# Editing an antibody Fv against a bacterial DUF465 domain-containing protein

The target is a bacterial DUF465 domain-containing protein: MPDKELIARLMKENEEFRVLREEHLEFERQIEALKKRKPRGDSTHFEIETIKKKKLKGKDKMEVILTKYR

The starting Fv, numbered sequentially along each chain: VH: QVQLVQSGGGVVQPRRSLRLSCAASGFTFSDYFMHWVRQAPGKGLEWVAVIWLSNVSQYYADSVKGRFTVSRDNSKNTLYLQMNSLRAEDTSVYYCARPRGDDGVGYQSLKPLDTWGQGTLVTVSS VL: QPVLTQPPSASGSPGQRVTISCSGSSSDFGSSLVNWYQQLPGTAPKLLIYSNNNRASGVPDRFSGSKSGTSASLAISGLQSEDEAVYYCAARNPKKKFQWVFGGGTKLTVL

Predicted complex (target, then binder):
Amino acid sequence: MPDKELIARLMKENEEFRVLREEHLEFERQIEALKKRKPRGDSTHFEIETIKKKKLKGKDKMEVILTKYR
Amino acid sequence: QVQLVQSGGGVVQPRRSLRLSCAASGFTFSDYFMHWVRQAPGKGLEWVAVIWLSNVSQYYADSVKGRFTVSRDNSKNTLYLQMNSLRAEDTSVYYCARPRGDDGVGYQSLKPLDTWGQGTLVTVSS
Amino acid sequence: QPVLTQPPSASGSPGQRVTISCSGSSSDFGSSLVNWYQQLPGTAPKLLIYSNNNRASGVPDRFSGSKSGTSASLAISGLQSEDEAVYYCAARNPKKKFQWVFGGGTKLTVL
């Protein structure tokens, strides 16, 4: 089954995968909002990098779920 | 010891405001989403709000949207609920709660609430 | 608005087994993970069961959870007087991101 079709199926049938996906998209929104602020200080850069690390952990968990169905 | 200690309740008249506080200890507060849940006297639990890791992302129940604001001060390990335009139906014990989970895990919003404050009574009465 | 429905009360004698049901208002709850909370008189809720059938730390194995379709169940075997409490099921709101829905609660009386 192509990953595109598997992802669509998991969004309907697997609450953990669905919530991980929704959180991933929200973290992307927060990163984009932070990038559009005035000239960035060190604290804004650190905040973006912290969110990127959390986003990556969520993506790894989604990949574990996908692997179970491949 | 993971603890949530609440303060700031009381009796207020309708249309007035009140701010609740929830002081956290025993865990890395800035790594956790935080929730508010309320319970009207003799009634069940009602989810109220969640705030993510900073003051950038909050979600509210429809019953309080536009009137309540959840916020946090990570330097003081404290969660707040600002309640404006209070109504009689807002009379409840208010609980702050922390989700179960590992620090920094991206799906903490799925995790159930495993640590609760002691509750703070808010009474809105004419 | 999605609703979780519980019987308002349940009862049993010491040593008996009691079940408490939790029914979702729509098929949207079919994929939901259900959690259970115990609220002893005058106290904050305590997590008992998470993700349908996992016991929280320190919860005796006489508490168990299950789910079939949109219906979940909490079972308490070997009923004890200290189990007298209100029990709430909870699930993610299937229509609104990042929000919880609680059932109405079941008051368990130990006879």

Every structure and outcome here is a computed prediction, with no measurement behind it.

## Candidate 1

The edits are heavy-chain L53W, where leucine rests against target K54, and light-chain S31N, where serine hydrogen-bonds to target R18. Calculations indicate that the pair disfavors complex formation, so the starting design remains the parent.

Tryptophan reaches target F27 as well as K54, while asparagine leaves target R18 for E13 and the K12 backbone. The lost hydrogen bond or the indole's bulk could be responsible.

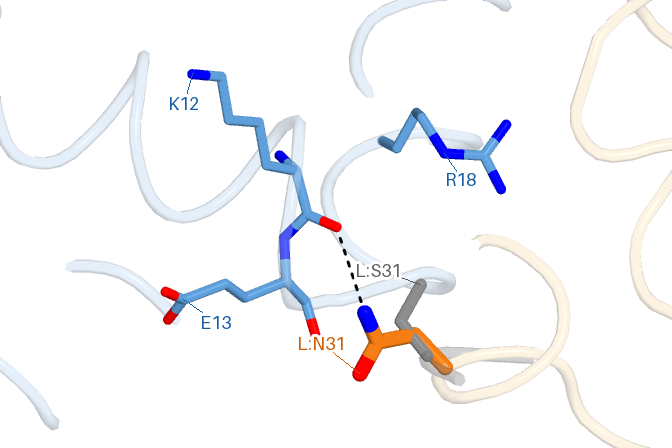
Light-chain S31N, with the old side chain gray, the new one orange, and target K12, E13 and R18 blue. Throughout, dashed lines are the polar contacts of just the one model drawn; only those that persist from model to model count as bonds in the text.

## Candidate 2

Heavy-chain S57N/L110W replaces a serine touching target E26 and Q30 and a leucine lying across target E15, E16 and V19. This variant is predicted to bind worse and is dropped.

Asparagine keeps the hydrogen bond to target E26 but loses Q30. Tryptophan loses target E15, and heavy-chain Y107 leaves target L20, suggesting that the large ring disturbs CDR-H3.

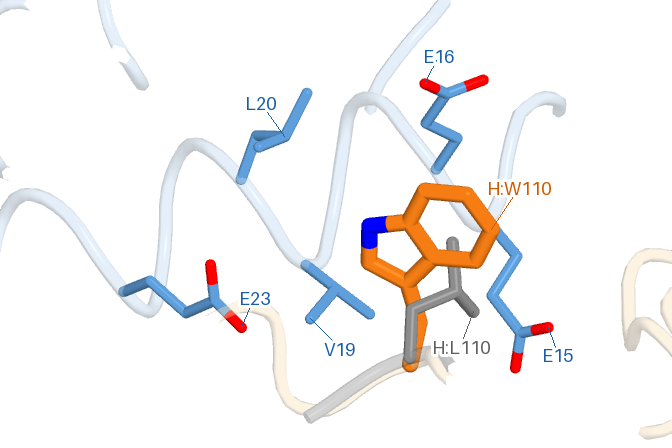
Heavy-chain L110W near target E15, E16, V19 and L20.

## Candidate 3

Heavy-chain R100L changes a residue with no lasting target contact, and light-chain K97P changes one that leans on target E22. The modelled complex forms less readily, so the parent stays.

Leucine makes no steady contact either, and proline only grazes target E22. Removing two positive charges may be costly against this acidic stretch, and proline may also strain CDR-L3.

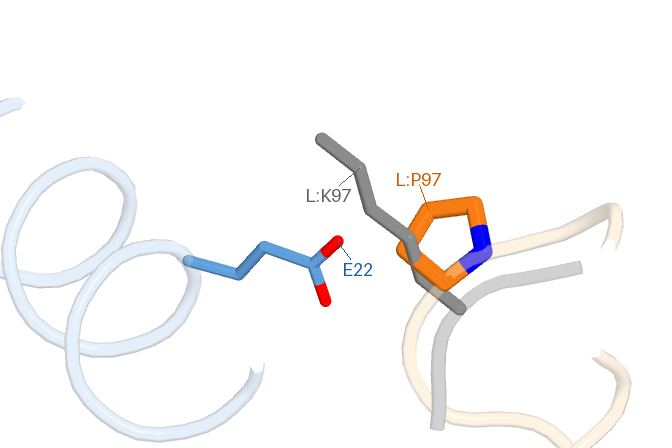
Light-chain K97P beside target E22.

## Candidate 4

In heavy-chain S54R/L110V, the original serine just brushes target E47, while the leucine covers target E15, E16 and V19. The pair reduces predicted affinity and is discarded.

Arginine gains a salt bridge to target E47, but valine falls short of E15. An added charge pair may not repay the lost packing.

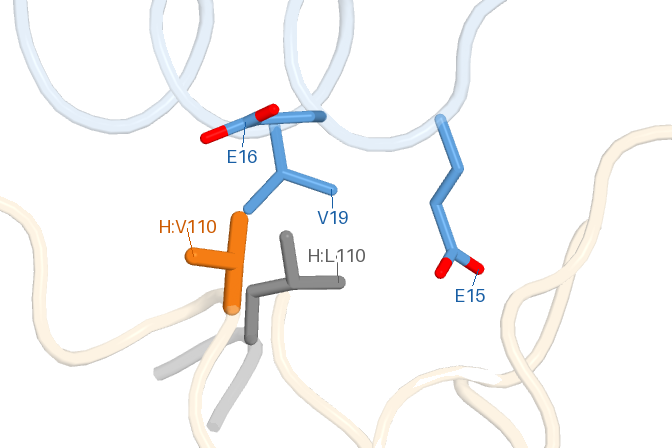
Heavy-chain L110V with target E15, E16 and V19.

## Candidate 5

Heavy-chain V56A/G106H alters a CDR-H2 valine against target Q30 and a CDR-H3 glycine with no stable contact. By calculation, this disfavors the complex, and neither edit is kept.

Histidine reaches target K57, while alanine loses Q30. Shortening the valine is a plausible cost, though histidine may also fit poorly.

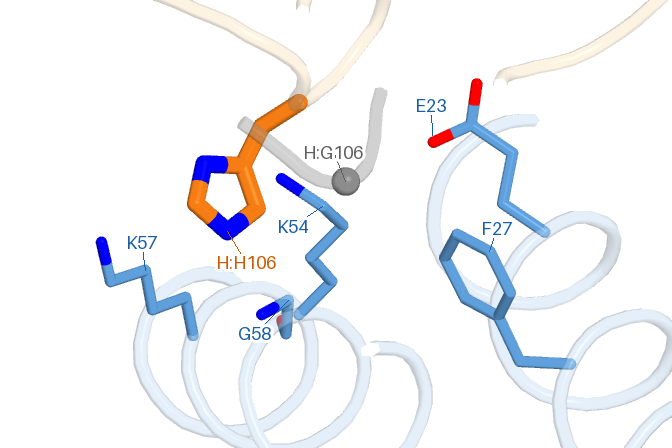
Heavy-chain G106H near target K54, K57 and G58.

## Candidate 6

Heavy-chain Q108K replaces a glutamine that skims target E23, and light-chain R92N replaces an arginine against target E15. The variant is expected to bind far worse, leaving the parent in place.

Lysine stays marginal at target E23, asparagine hardly reaches E15 or V19, and heavy-chain L110 loses target E16. The long, positive arginine probably suits this acidic patch, although the edits are not tested separately.

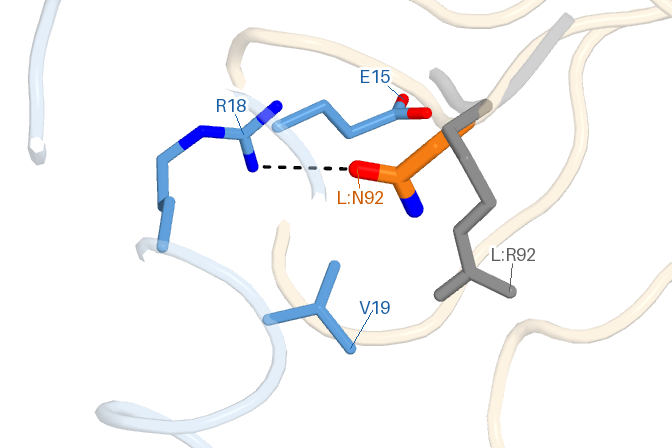
Light-chain R92N with target E15, R18 and V19.

## Candidate 7

Light-chain K97P/F98K changes CDR-L3 neighbors: both contact target E22, and the phenylalanine also covers E23. The complex is predicted to form far less readily, and the pair is dropped.

The model settles on no reliable arrangement, so the new contacts are unknown. Losing an aromatic surface while constraining the adjacent backbone could disrupt the loop.

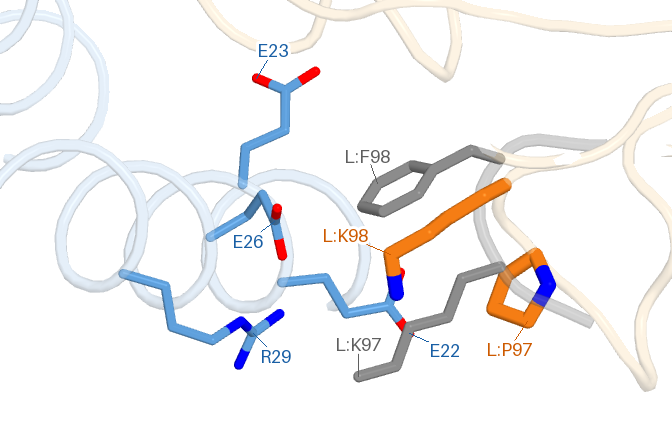
Light-chain K97P/F98K with target E22, E23, E26 and R29.

## Candidate 8

Heavy-chain G104R/Y107N replaces a glycine at the fringe of target K57 and a tyrosine against target L20 and E23. These edits lower computed affinity, so the parent stands.

Arginine finds no steady partner. Asparagine still touches target L20 and has a backbone hydrogen bond with E23, but probably cannot replace the ring's broad packing.

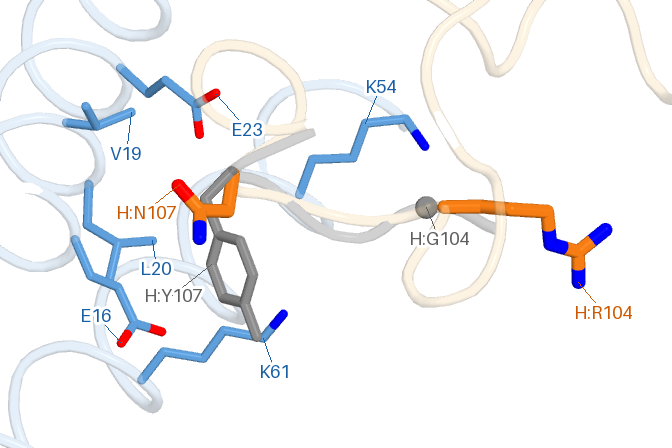
Heavy-chain G104R/Y107N near target E16, L20, E23 and K61.

## Candidate 9

Heavy-chain S57E/Y59W changes two residues that hydrogen-bond to target E26, the serine also touching Q30. Calculations indicate that this disfavors complex formation, and it is set aside.

Tryptophan lies against target E26, but both hydrogen bonds disappear. The new glutamate puts its negative charge close to that same carboxylate, making repulsion a likely contributor.

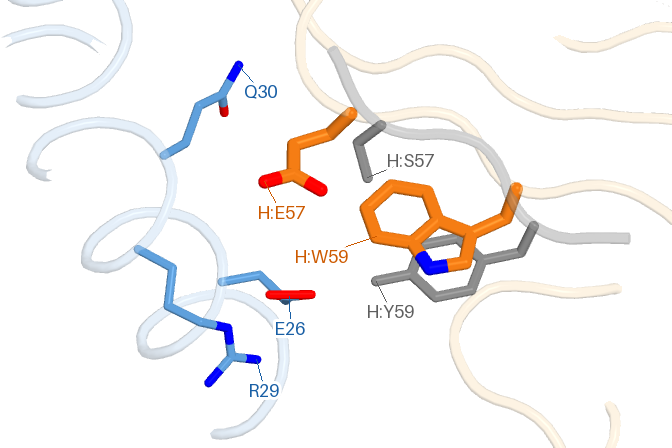
Heavy-chain S57E/Y59W with target E26, R29 and Q30.

## Candidate 10

Heavy-chain L53F/Y59N replaces the leucine against target K54 and the tyrosine bonded to target E26. The variant is predicted to bind better and becomes the parent.

Phenylalanine contacts both target F27 and K54, whose ring and long aliphatic stem suit an aromatic partner. Asparagine makes no lasting contact, so the tyrosine's bond appears dispensable here.

Elsewhere, heavy-chain V105 reaches target K57, and light-chain R92 gains contact with target V19 and a salt bridge to E22. These shifts may matter too, since tryptophan reaches the same residues as phenylalanine in the unfavorable candidate 1.

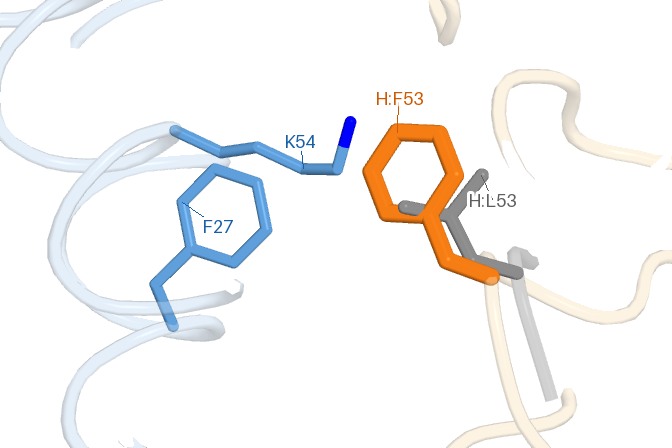
Heavy-chain L53F with target F27 and K54.

## Candidate 11

Heavy-chain V56P/G106E changes the valine, now against target Q30 and L34, and the still unengaged glycine. The modelled complex forms far less readily, and the parent is retained.

Glutamate makes a salt bridge to target K57, but heavy-chain V105 loses that residue, and proline holds neither of the old valine's contacts. Lost CDR-H2 packing, perhaps with backbone strain, may outweigh the bridge.

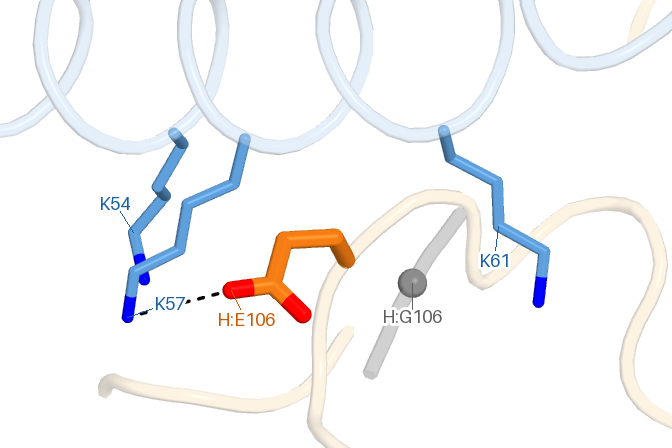
Heavy-chain G106E among target K54, K57 and K61.

## Candidate 12

Heavy-chain F53T/S109G replaces the ring against target F27 and K54 and a serine bonded to target E23 through both backbone and side chain. The pair sharply reduces predicted affinity and is discarded.

Threonine scarcely reaches target K54, and glycine keeps only the backbone bond. Light-chain R92 also loses its bridge to target E22. Trimming both side chains probably loosens two anchors at once.

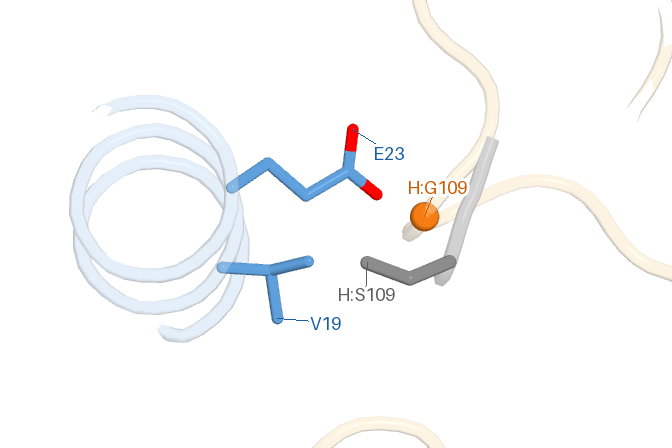
Heavy-chain S109G beside target V19 and E23.

## Candidate 13

Heavy-chain G106L adds a side chain at the unengaged glycine, and light-chain S31T alters the serine contacting target E13 and R18. Calculations show a roughly neutral effect on complex formation, so the parent stays.

Threonine preserves the serine's contacts. Leucine gains target K57 as heavy-chain V105 loses it, and heavy-chain D31 loses a salt bridge to target K54. Gains and losses may simply cancel.

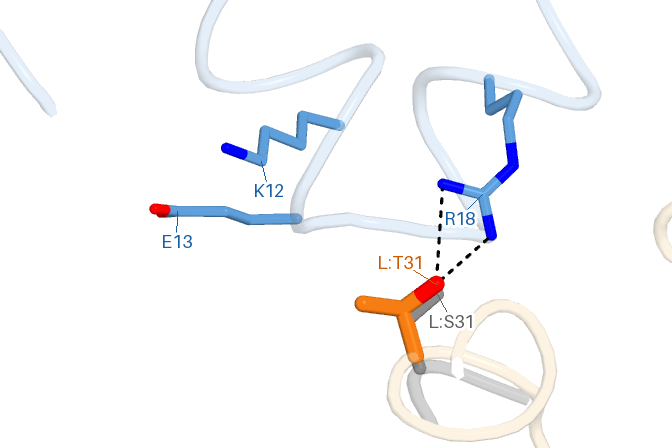
Light-chain S31T with target K12, E13 and R18.

## Candidate 14

Heavy-chain G106I changes the same glycine, and light-chain L33Y replaces a CDR-L1 leucine with a backbone hydrogen bond to target E15. This variant is expected to bind better, and both edits carry forward.

Isoleucine lies against target K57 and K61. Tyrosine keeps the backbone bond and adds packing against target E15, while light-chain S31 gains a bond to the target K12 backbone. The two losses seen in candidate 13 recur, so the additional contacts may tip the balance, though neither edit can take sole credit.

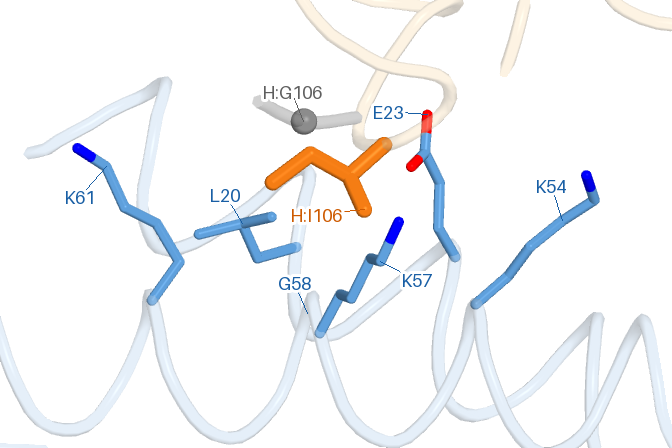
Heavy-chain G106I near target L20, K57, G58 and K61.

## Candidate 15

Heavy-chain S57R/L110Y replaces the serine at target E26 and Q30 and the leucine across target E15, E16 and V19. In the prediction, the complex forms far less readily, and neither edit is kept.

Arginine makes a salt bridge to target E26, and tyrosine hydrogen-bonds to E16 but leaves E15. Heavy-chain I106 loses target K61, and heavy-chain Y107 loses target E16 and its backbone bond with E23. As in candidate 2, a large ring may unseat the neighboring loop residues.

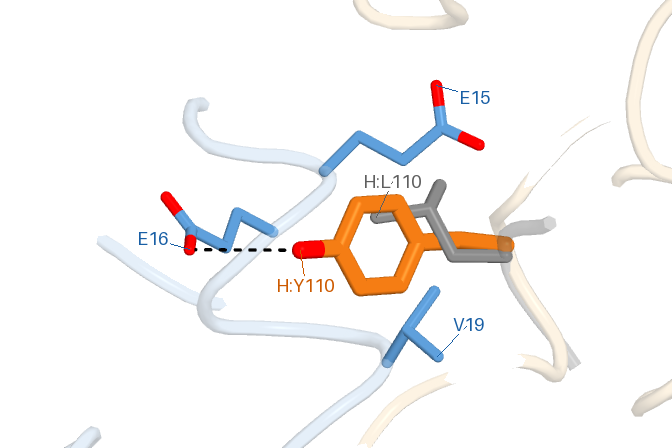
Heavy-chain L110Y with target E15, E16 and V19.

## Candidate 16

Heavy-chain V105G removes a side chain resting on target K54, and light-chain A56P alters a CDR-L2 residue with no steady target contact. The pair enhances predicted affinity and gives the new parent.

Glycine only grazes target F27 and K54, and proline remains unengaged. Heavy-chain I106 trades target K61 for G58, and light-chain Y33 adds target E16. These contacts do not clearly explain the gain, though glycine might let CDR-H3 settle differently, or proline might stiffen CDR-L2.

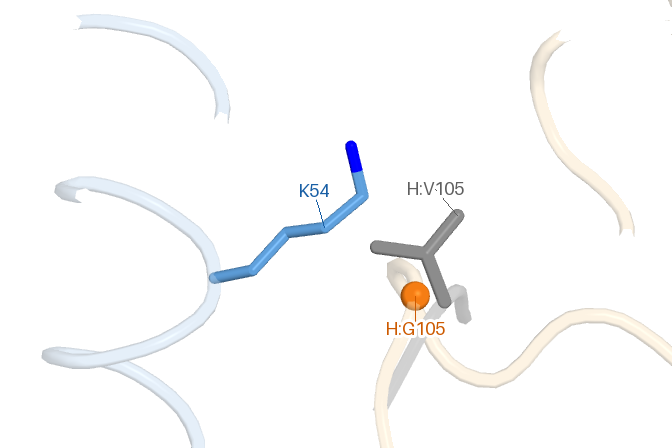
Heavy-chain V105G beside target K54.

## The resulting design

Candidate 16 is the best overall, carrying heavy-chain L53F/Y59N/V105G/G106I and light-chain L33Y/A56P. It is predicted to bind far better than the start, with a confidently modelled interface.

Its sequence is: VH: QVQLVQSGGGVVQPRRSLRLSCAASGFTFSDYFMHWVRQAPGKGLEWVAVIWFSNVSQNYADSVKGRFTVSRDNSKNTLYLQMNSLRAEDTSVYYCARPRGDDGGIYQSLKPLDTWGQGTLVTVSS VL: QPVLTQPPSASGSPGQRVTISCSGSSSDFGSSYVNWYQQLPGTAPKLLIYSNNNRPSGVPDRFSGSKSGTSASLAISGLQSEDEAVYYCAARNPKKKFQWVFGGGTKLTVL

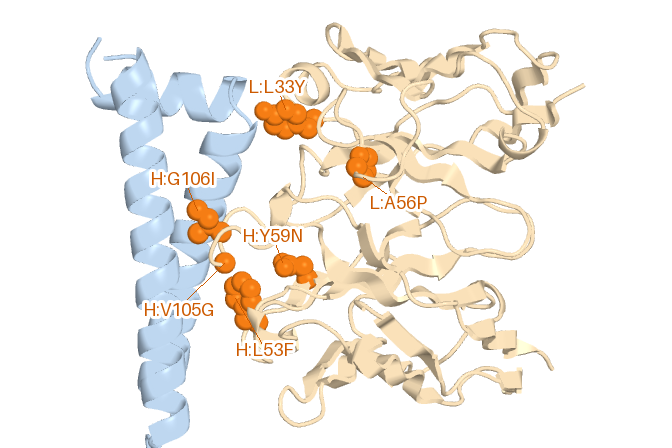
The whole final complex, with the target pale blue, the binder pale orange and side chains that differ from the start as orange spheres.

## What this target wants

The predictions favor aromatic and aliphatic packing along the target's helices, supported by small hydrogen-bonding residues. Because every candidate pairs two edits, preferences at single positions are inferences.

In heavy-chain CDR-H2, that means aromatic W52 and F53 against target F27, V56 against target Q30 and L34, and a small, neutral S57 bonding to target E26 and Q30. In heavy-chain CDR-H3, the favored arrangement has G105 beside a branched I106, which covers target L20, K57 and G58. Heavy-chain Y107, Q108 and S109 all hydrogen-bond with target E23, and the tyrosine adds broad packing. Heavy-chain L110 appears well sized for target E15, E16 and V19, since valine, tyrosine and tryptophan each lose E15.

On the light chain, the predictions favor a small hydroxyl at S31 for target R18, aromatic Y33 over target E15 and E16, and positive R92 bridging target E15 and E22. Light-chain K97 and F98 supply a positive side chain and a ring beside target E22.

The predictions argue against shrinking these anchors, placing an acid next to target E26, or putting proline at heavy-chain 56 or light-chain 97. A new salt bridge is no guarantee either: candidates that add one from heavy-chain 54, 57 or 106 while losing packing elsewhere are all predicted to bind worse.